A lone tyrosine, able both to pack and to hydrogen bond, stands among the acidic and hydrophobic side chains of a site on a bacterial gluconate 2-dehydrogenase subunit 3 family protein. That protein is the target, and the binder is a nanobody.

Target: MTESEMQKALDAALSRRRFLAGVALHGGALVAMQLPRTVRAAMTQSTPQVFTALEWRSIEAVTFRILPSQDGAGAREAQCINFIDKALAHEEAAMLPIYRAGIPALKAVATARHGKDFPELEGGQQDALLVSLQDGVAEGWSEADLPSSDFFETLRIHTLIGFLADPSYGGNRDYVGWKWVGYPGPRHSEGGYSPAQMIGKAPIHPIWKGR

Starting nanobody: AVQLQASGGGFVQPGGSLRLSCAASGFTFSSYYMGWFRQAPGKEREFVSAISNSGGSTYYADSVKGRFTISRDNSKNTVYLQMNSLRAEDTATYYCARYLSFFPKFVGIRIFYSVWGQGTQVTVSS

Predicted structure:
Amino acid sequence: MTESEMQKALDAALSRRRFLAGVALHGGALVAMQLPRTVRAAMTQSTPQVFTALEWRSIEAVTFRILPSQDGAGAREAQCINFIDKALAHEEAAMLPIYRAGIPALKAVATARHGKDFPELEGGQQDALLVSLQDGVAEGWSEADLPSSDFFETLRIHTLIGFLADPSYGGNRDYVGWKWVGYPGPRHSEGGYSPAQMIGKAPIHPIWKGR
Amino acid sequence: AVQLQASGGGFVQPGGSLRLSCAASGFTFSSYYMGWFRQAPGKEREFVSAISNSGGSTYYADSVKGRFTISRDNSKNTVYLQMNSLRAEDTATYYCARYLSFFPKFVGIRIFYSVWGQGTQVTVSS
Repeated sequence: MTESEMQKALDAALSRRRFLAGVALHGGALVAMQLPRTVRAAMTQSTPQVFTALEWRSIEAVTFRILPSQDGAGAREAQCINFIDKALAHEEAAMLPIYRAGIPALKAVATARHGKDFPELEGGQQDALLVSLQDGVAEGWSEADLPSSDFFETLRIHTLIGFLADPSYGGNRDYVGWKWVGYPGPRHSEGGYSPAQMIGKAPIHPIWKGR
Repeated sequence: AVQLQASGGGFVQPGGSLRLSCAASGFTFSSYYMGWFRQAPGKEREFVSAISNSGGSTYYADSVKGRFTISRDNSKNTVYLQMNSLRAEDTATYYCARYLSFFPKFVGIRIFYSVWGQGTQVTVSS
């Protein structure tokens, strides 16, 4: 599969999601970032690094709406919440204040609308709330402090990265994101993987495995 | 309100040059990677170039490498695209956009961009 074909597969696979847009890949391949061994080990652990248990549950619930499970692939299967927690301790640390401000604001809007915190809302209520954040019209949200669209877009993009990045960053568990979009992962040599690797008859090797 | 405004497009002959500008307001410009995309009639919007928040790293589509140069001036909240050796296939509406991550491997994928400017038309014709 060429990089252009990968780009089209991502576009086709993601175009039907409420919160996603089409995709274009440039000529560069997905490249695993070389991190110190200590940092890389911490990124793969499931123990929270920056989120409290309540924050984790709230953001996890948002990721499930942004990228719901379809044919065994979604934010849950990819563990996008684990990616976000680990990235906020490292690569995405500058975005942590958006989460610290946005999570209480999300709770306040959910409570005002439905008497419950966001994770306890029904799926349709969650979607309607997220649409109002995306559109900047959520009643009870202080747009001057943090535009609700910035909070939503940060979560959308972090969820997508968690689904598609190398598993060494804490998401894309069991290569579920790569399998779903038909990308067999990086290679040490030219080209992509064989058709057998695409249908799971041969292993997929992330670049950080060293071999 | 978060805004991006692209300008500097125009008509140019093949082999000519143009410089596009994208002025940003309503957010901390120096904290974000920025990108340029283009869309020809009947085609999907495609990646052209991206630049890191500090300007220390730059990225180019294969079709423009060696001809286009991205730069930024954080004191002016502006990203630029210098386009040299222009060709007919460079004819498109050019858009700037804000990238919402520090993971550079996705800079070529439009779905990872959140804020889009109004486009500026570049026409390359004899």

All structures and binding outcomes here are computed, not measured. Numbering is sequential along each chain, not by an antibody scheme. Replacements are always in the binder, and each mutant is built from and compared with the working design, the best so far.

## Mutant 1

Do K to G at position 105 and I to E at position 111, both in CDR3, make a stronger or weaker binder?

Prediction: Stronger, and both carry forward. Binder K105 rests against target V31, whereas glycine only grazes target L30. Glutamate gives up isoleucine's packing against target V23 and L160 but keeps the backbone hydrogen bond to R156. Negative charge near that arginine may help, though the contacts alone do not explain the gain.

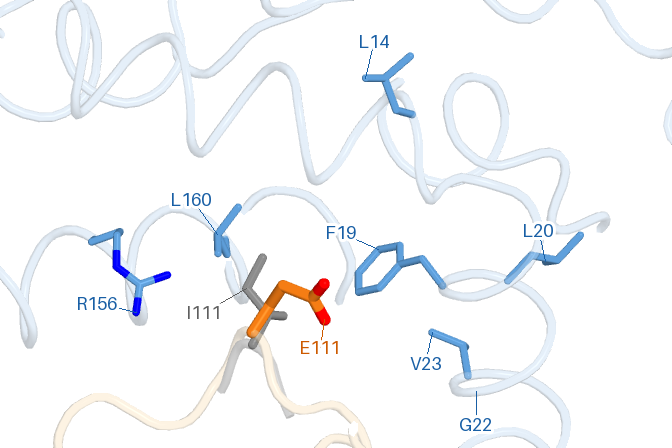
I to E at position 111 near target V23, R156 and L160, with the old side chain gray, the new orange and target residues blue. These views use one predicted model apiece and draw its polar contacts as dashes; some don't hold up in repeat predictions, and the text doesn't count them.

## Mutant 2

With S to L at position 101 and F to Y at position 102, does the binder at least match the working design?

Prediction: No, it falls far short. Binder S101 and F102 both hydrogen bond to target E92, the latter through a backbone contact. The mutant cannot be placed reliably, perhaps because leucine adds bulk and lacks serine's hydroxyl.

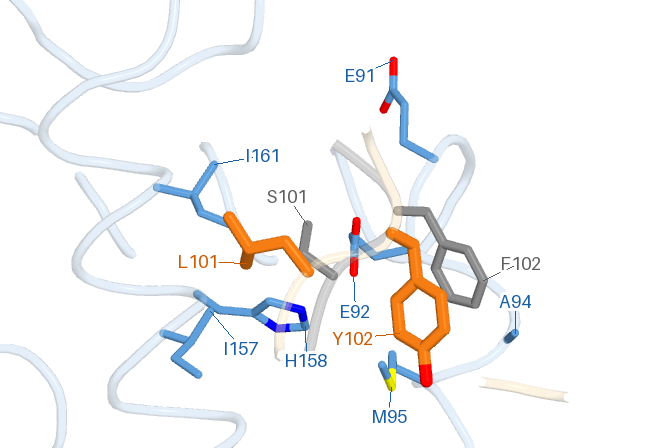
Replacements L101 and Y102, overlaid on the earlier pose near target E92, A94 and M95.

## Mutant 3

What is the verdict on Y to R at position 99, F to N at 102, P to H at 104 and I to T at 109?

Prediction: Stronger binding, and all four carry forward. Where proline only brushes target L30, histidine packs against and hydrogen bonds to target E91 and Y169, adding a backbone bond to E91. Asparagine keeps the backbone bond to target E92 but loses phenylalanine's packing on A94 and M95. Binder positions 99 and 109 make no lasting contact before or after.

The pose shifts, and binder F103 gains a backbone bond to target E92. Histidine's polar ring is a plausible source of the gain, but its effect is not isolated.

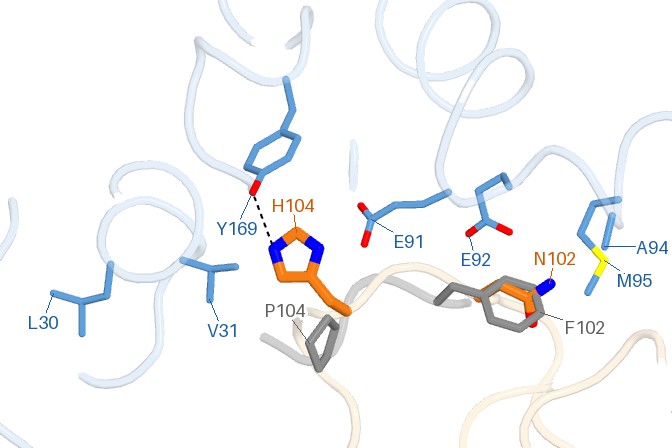
Replacements N102 and H104 near target E91, E92 and Y169.

## Mutant 4

Is binding better or worse with S to I at position 101, N to F at 102, E to W at 111 and F to V at 112?

Prediction: Far worse, with no dependable pose. Isoleucine cannot supply serine's side-chain bond to target E92, and valine is probably too short to cover target I157, L160 and I161 as binder F112 does.

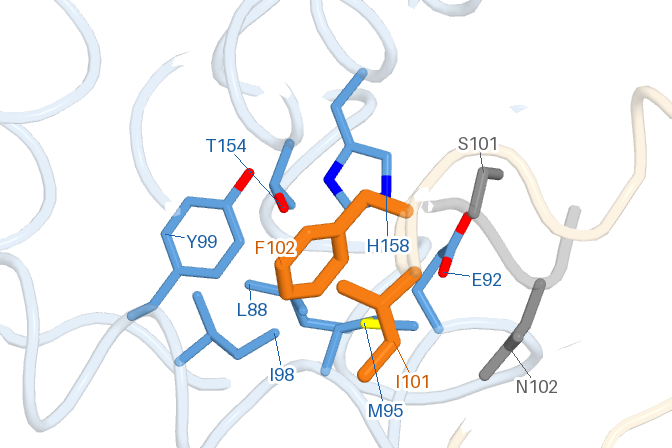
Replacements I101 and F102, overlaid on the earlier pose near target E92, M95 and H158.

## Mutant 5

Is complex formation favored or disfavored by S to G at position 31, in CDR1, and F to R at position 112?

Prediction: Strongly disfavored, and the binder's placement becomes uncertain. Binder S31 only skims target A94 and M95, so the likelier cause is arginine bringing charge to the hydrophobic target patch of I157, L160 and I161.

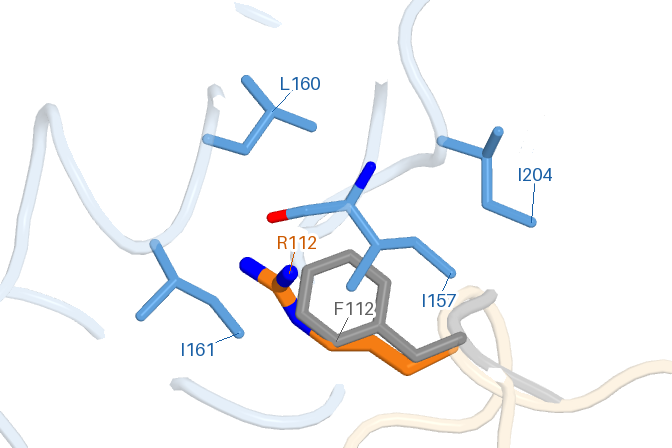
F to R at position 112, overlaid on the earlier pose near target I157, L160 and I161.

## Mutant 6

Do N to F at position 102, H to P at 104, T to I at 109 and E to L at 111 give the target a stronger partner?

Prediction: No, a much weaker one. In a shifted pose, phenylalanine regains target A94 and M95, leucine meets L160, and isoleucine grazes the target's N-terminal stretch. Proline lies against target E91 but loses histidine's hydrogen bonds to E91 and Y169. The added hydrophobic contact apparently cannot make up for them.

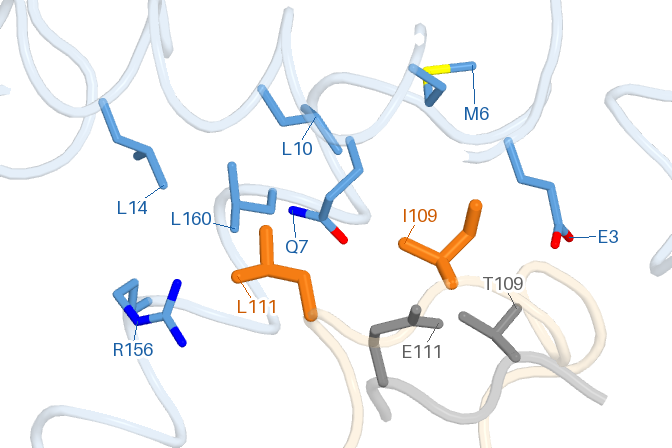
Replacements I109 and L111 near target M6, L10 and L160.

## Mutant 7

Is the binder stronger or weaker with L to A at position 100, F to P at 106, G to S at 108 and R to K at 110?

Prediction: Much weaker, without a trustworthy pose. In the working design, binder L100 lies against target E153 and I157, and binder F106 against target I161, L164 and A165. The other two positions make no steady contact, so shrinking these hydrophobic side chains probably matters most.

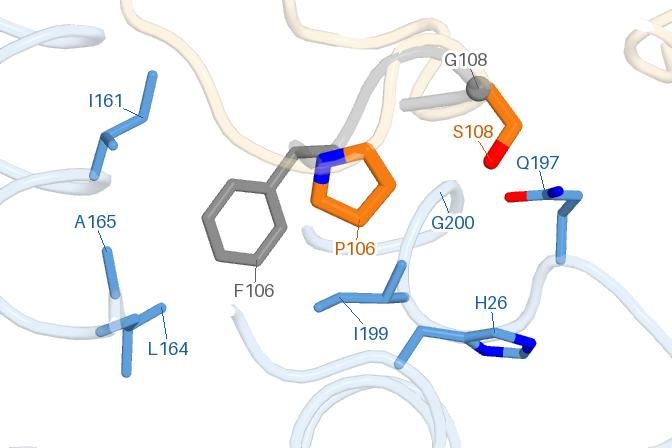
Replacements P106 and S108, overlaid on the earlier pose near target I161, L164 and A165.

## Mutant 8

Does a mutant with F to T at position 103 and F to W at position 112 keep up with the working design?

Prediction: No, it falls far behind, and no reliable pose emerges. Binder F103 nestles among target F83, E91, I161, A165 and Y169, a space threonine is unlikely to fill. Tryptophan keeps position 112 aromatic but may be too large.

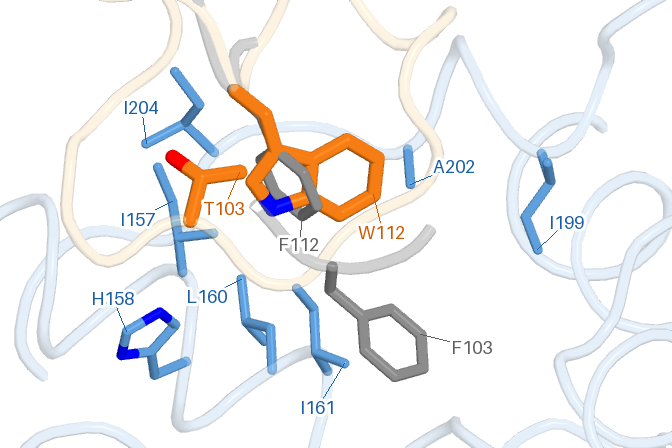
Replacements T103 and W112, overlaid on the earlier pose near target I157, L160 and I161.

## Mutant 9

What is the verdict on S to K at position 101 and F to L at position 106?

Prediction: Much weaker binding, with no settled placement. Lysine could in principle pair with target E92, but it may not fit where serine does. Leucine stays hydrophobic yet offers target I161, L164 and A165 less surface than the ring.

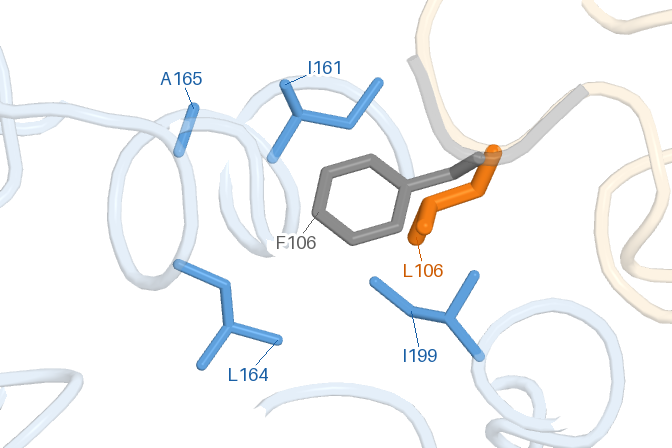
F to L at position 106, overlaid on the earlier pose near target I161, L164 and A165.

## Mutant 10

Is binding better or worse with F to P at position 103, R to F at 110, E to Q at 111 and F to R at 112?

Prediction: Far worse, and the pose is unresolved. The rings of binder F103 and F112, which both touch target I161, disappear together. A new ring at position 110, previously without steady contact, does not appear to compensate.

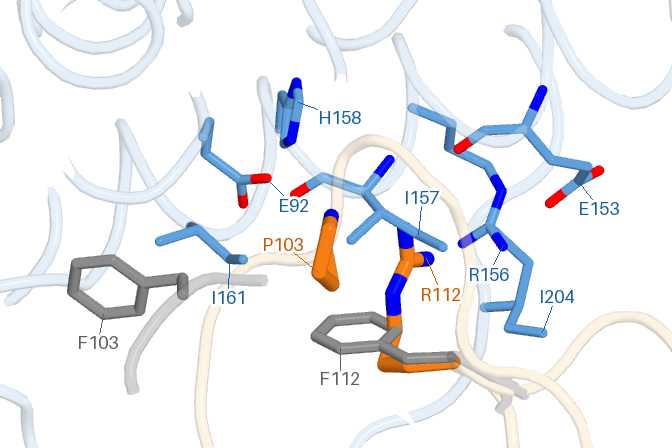
Replacements P103 and R112, overlaid on the earlier pose near target E92, I157 and I161.

## Mutant 11

Is complex formation favored or disfavored by S to V at position 31, Y to M at 32, L to F at 100 and H to K at 104?

Prediction: Disfavored. As the pose shifts, valine settles against target A94, and phenylalanine adds target D150 and T154 to leucine's contacts. However, methionine only brushes target M95, where tyrosine packs, and lysine loses histidine's hold on target E91 and Y169. Positive charge alone seems a poor substitute for that ring's geometry.

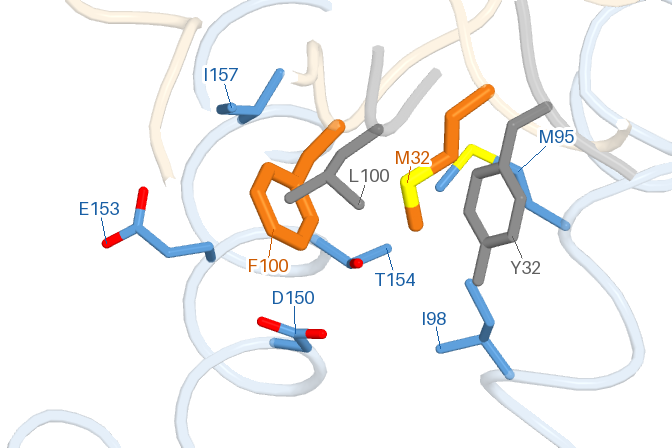
Replacements M32 and F100 near target M95, I98, D150 and E153.

## Mutant 12

Do N to I at position 53, in CDR2, and S to I at position 101 give the target a stronger partner?

Prediction: No, a far weaker one. Position 53 loses only a faint touch on target A94. Binder I101 packs against target I157, H158 and I161 but forfeits the hydrogen bond to E92. This suggests that satisfying the glutamate is worth more than extra packing.

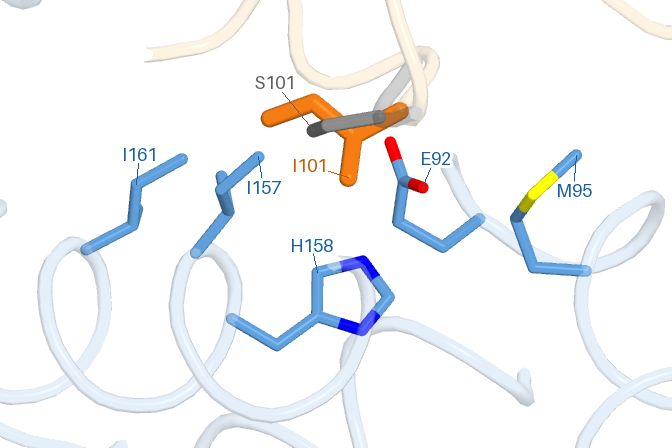
S to I at position 101 near target E92, I157, H158 and I161.

## Mutant 13

Do S to Y at position 101 and N to M at position 102 make a stronger or weaker binder?

Prediction: Much weaker, with no credible pose. Both original residues bond to target E92. Tyrosine retains a hydroxyl but holds it much farther out than serine, so size probably matters alongside polarity, though methionine may share the blame.

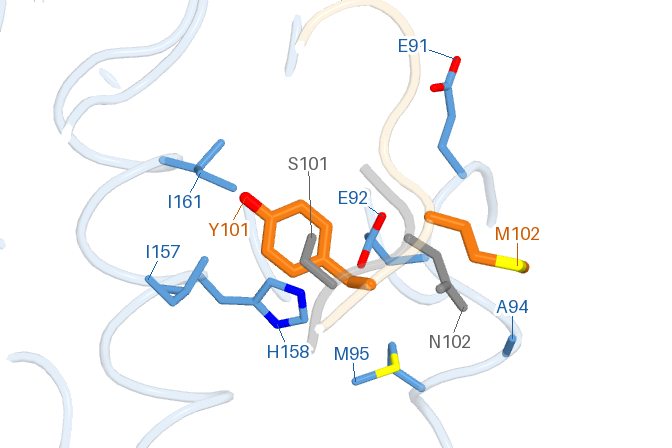
Replacements Y101 and M102, overlaid on the earlier pose near target E92, M95 and H158.

## Mutant 14

With H to T at position 104 and E to L at position 111, is the binder at least as good as the working design?

Prediction: No, it falls short. The pose shifts, and leucine meets target L14 and makes a backbone bond to R156. Threonine, although polar, keeps none of histidine's contacts with target E91 and Y169, perhaps for lack of reach.

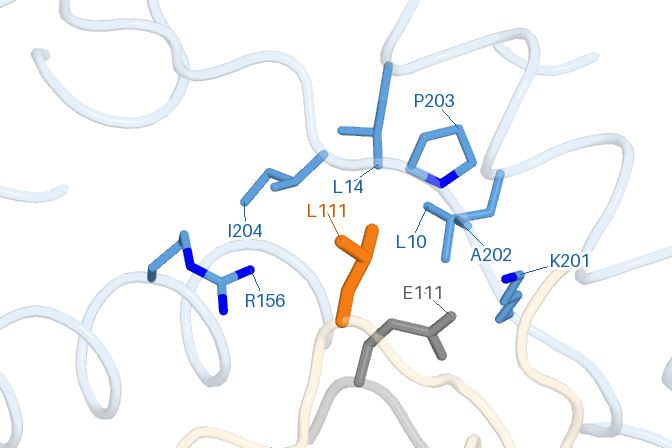
E to L at position 111 near target L14 and R156.

## Mutant 15

What is the verdict on N to M at position 102, F to Y at 103, H to L at 104 and F to L at 106?

Prediction: Much weaker binding, and no pose can be trusted. Leucine cannot reproduce histidine's side-chain bonds to target E91 and Y169. Tyrosine's hydroxyl may crowd the space beside target F83, and position 106 loses its ring. These effects cannot be separated.

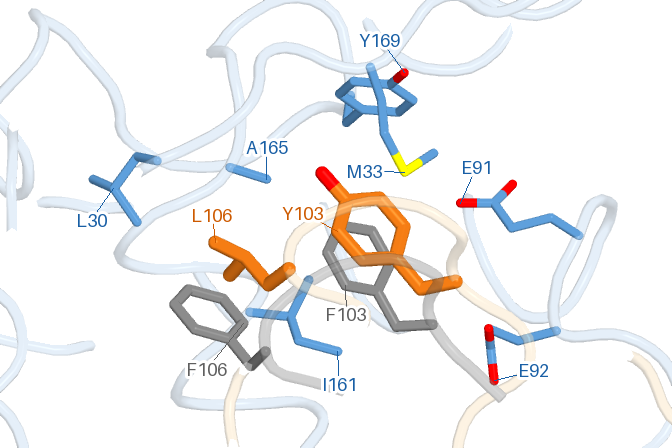
Replacements Y103 and L106, overlaid on the earlier pose near target I161, A165 and Y169.

## Mutant 16

Is binding better or worse with R to K at position 99 and T to S at position 109?

Prediction: Worse. Neither original residue contacts the target steadily, yet the pose shifts. Serine gains a hydrogen bond to the backbone of target V23, while binder R98 loses its salt bridge to target D150. That indirect loss may outweigh the new contacts.

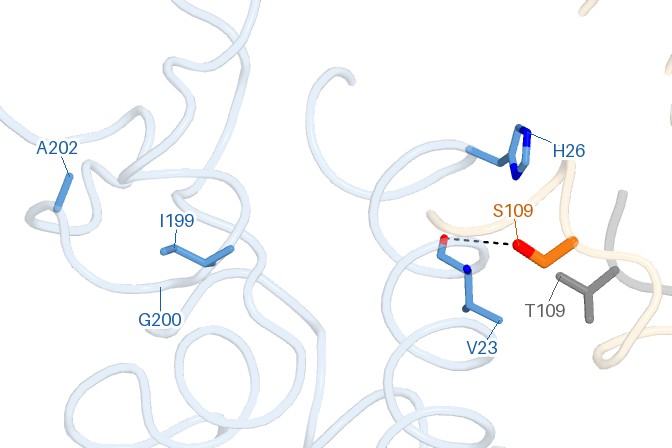
T to S at position 109 near target V23 and H26.

## Mutant 17

Is complex formation favored or disfavored by Y to F at position 32 and R to M at position 110?

Prediction: Favored, and both carry forward. Phenylalanine keeps tyrosine's packing on target M95 and adds I98, although binder L100 loses target I157. Position 110 still has no steady contact. Shedding a hydroxyl plausibly suits these nonpolar neighbors, but neither replacement is tested alone.

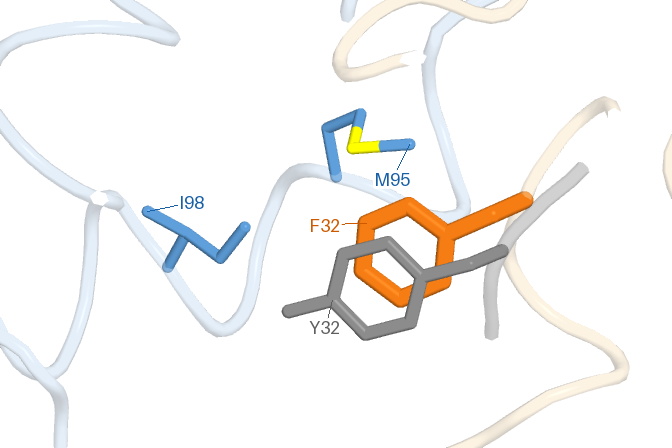
Y to F at position 32 near target M95 and I98.

## What the target wants

The best design combines mutants 1, 3 and 17 and is predicted to bind far better than the start, with a confidently modelled interface.

Final nanobody: AVQLQASGGGFVQPGGSLRLSCAASGFTFSSFYMGWFRQAPGKEREFVSAISNSGGSTYYADSVKGRFTISRDNSKNTVYLQMNSLRAEDTATYYCARRLSNFHGFVGTMEFYSVWGQGTQVTVSS

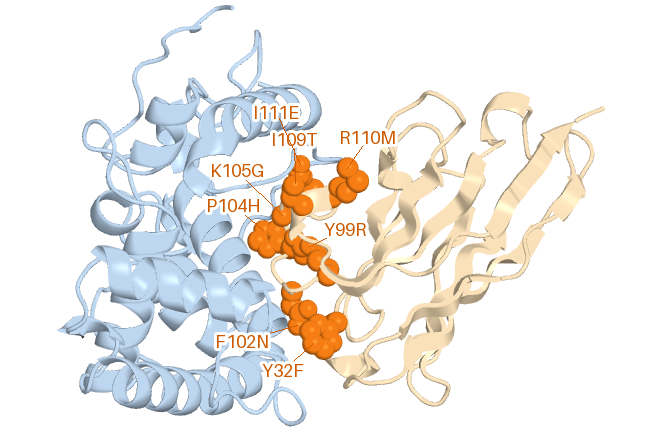
The final complex, with the target pale blue, the binder pale orange and side chains that differ from the start as orange spheres.

The predictions favor a CDR3 that pairs precise hydrogen bonding with aromatic packing. On the polar side, they favor a small serine at binder position 101 for target E92, histidine at 104 for target E91 and Y169, and arginine at 98 for target D150. On the nonpolar side, they favor phenylalanines at binder positions 103, 106 and 112 around target I161, with another at 32 against target M95 and I98.

Because replacements come in groups, each preference is an inference. The predictions argue against bulk at binder position 101, against shrinking, charging or enlarging the three CDR3 phenylalanines, and against trading the hydrogen bonds to target E91, E92 and Y169 for more hydrophobic contact.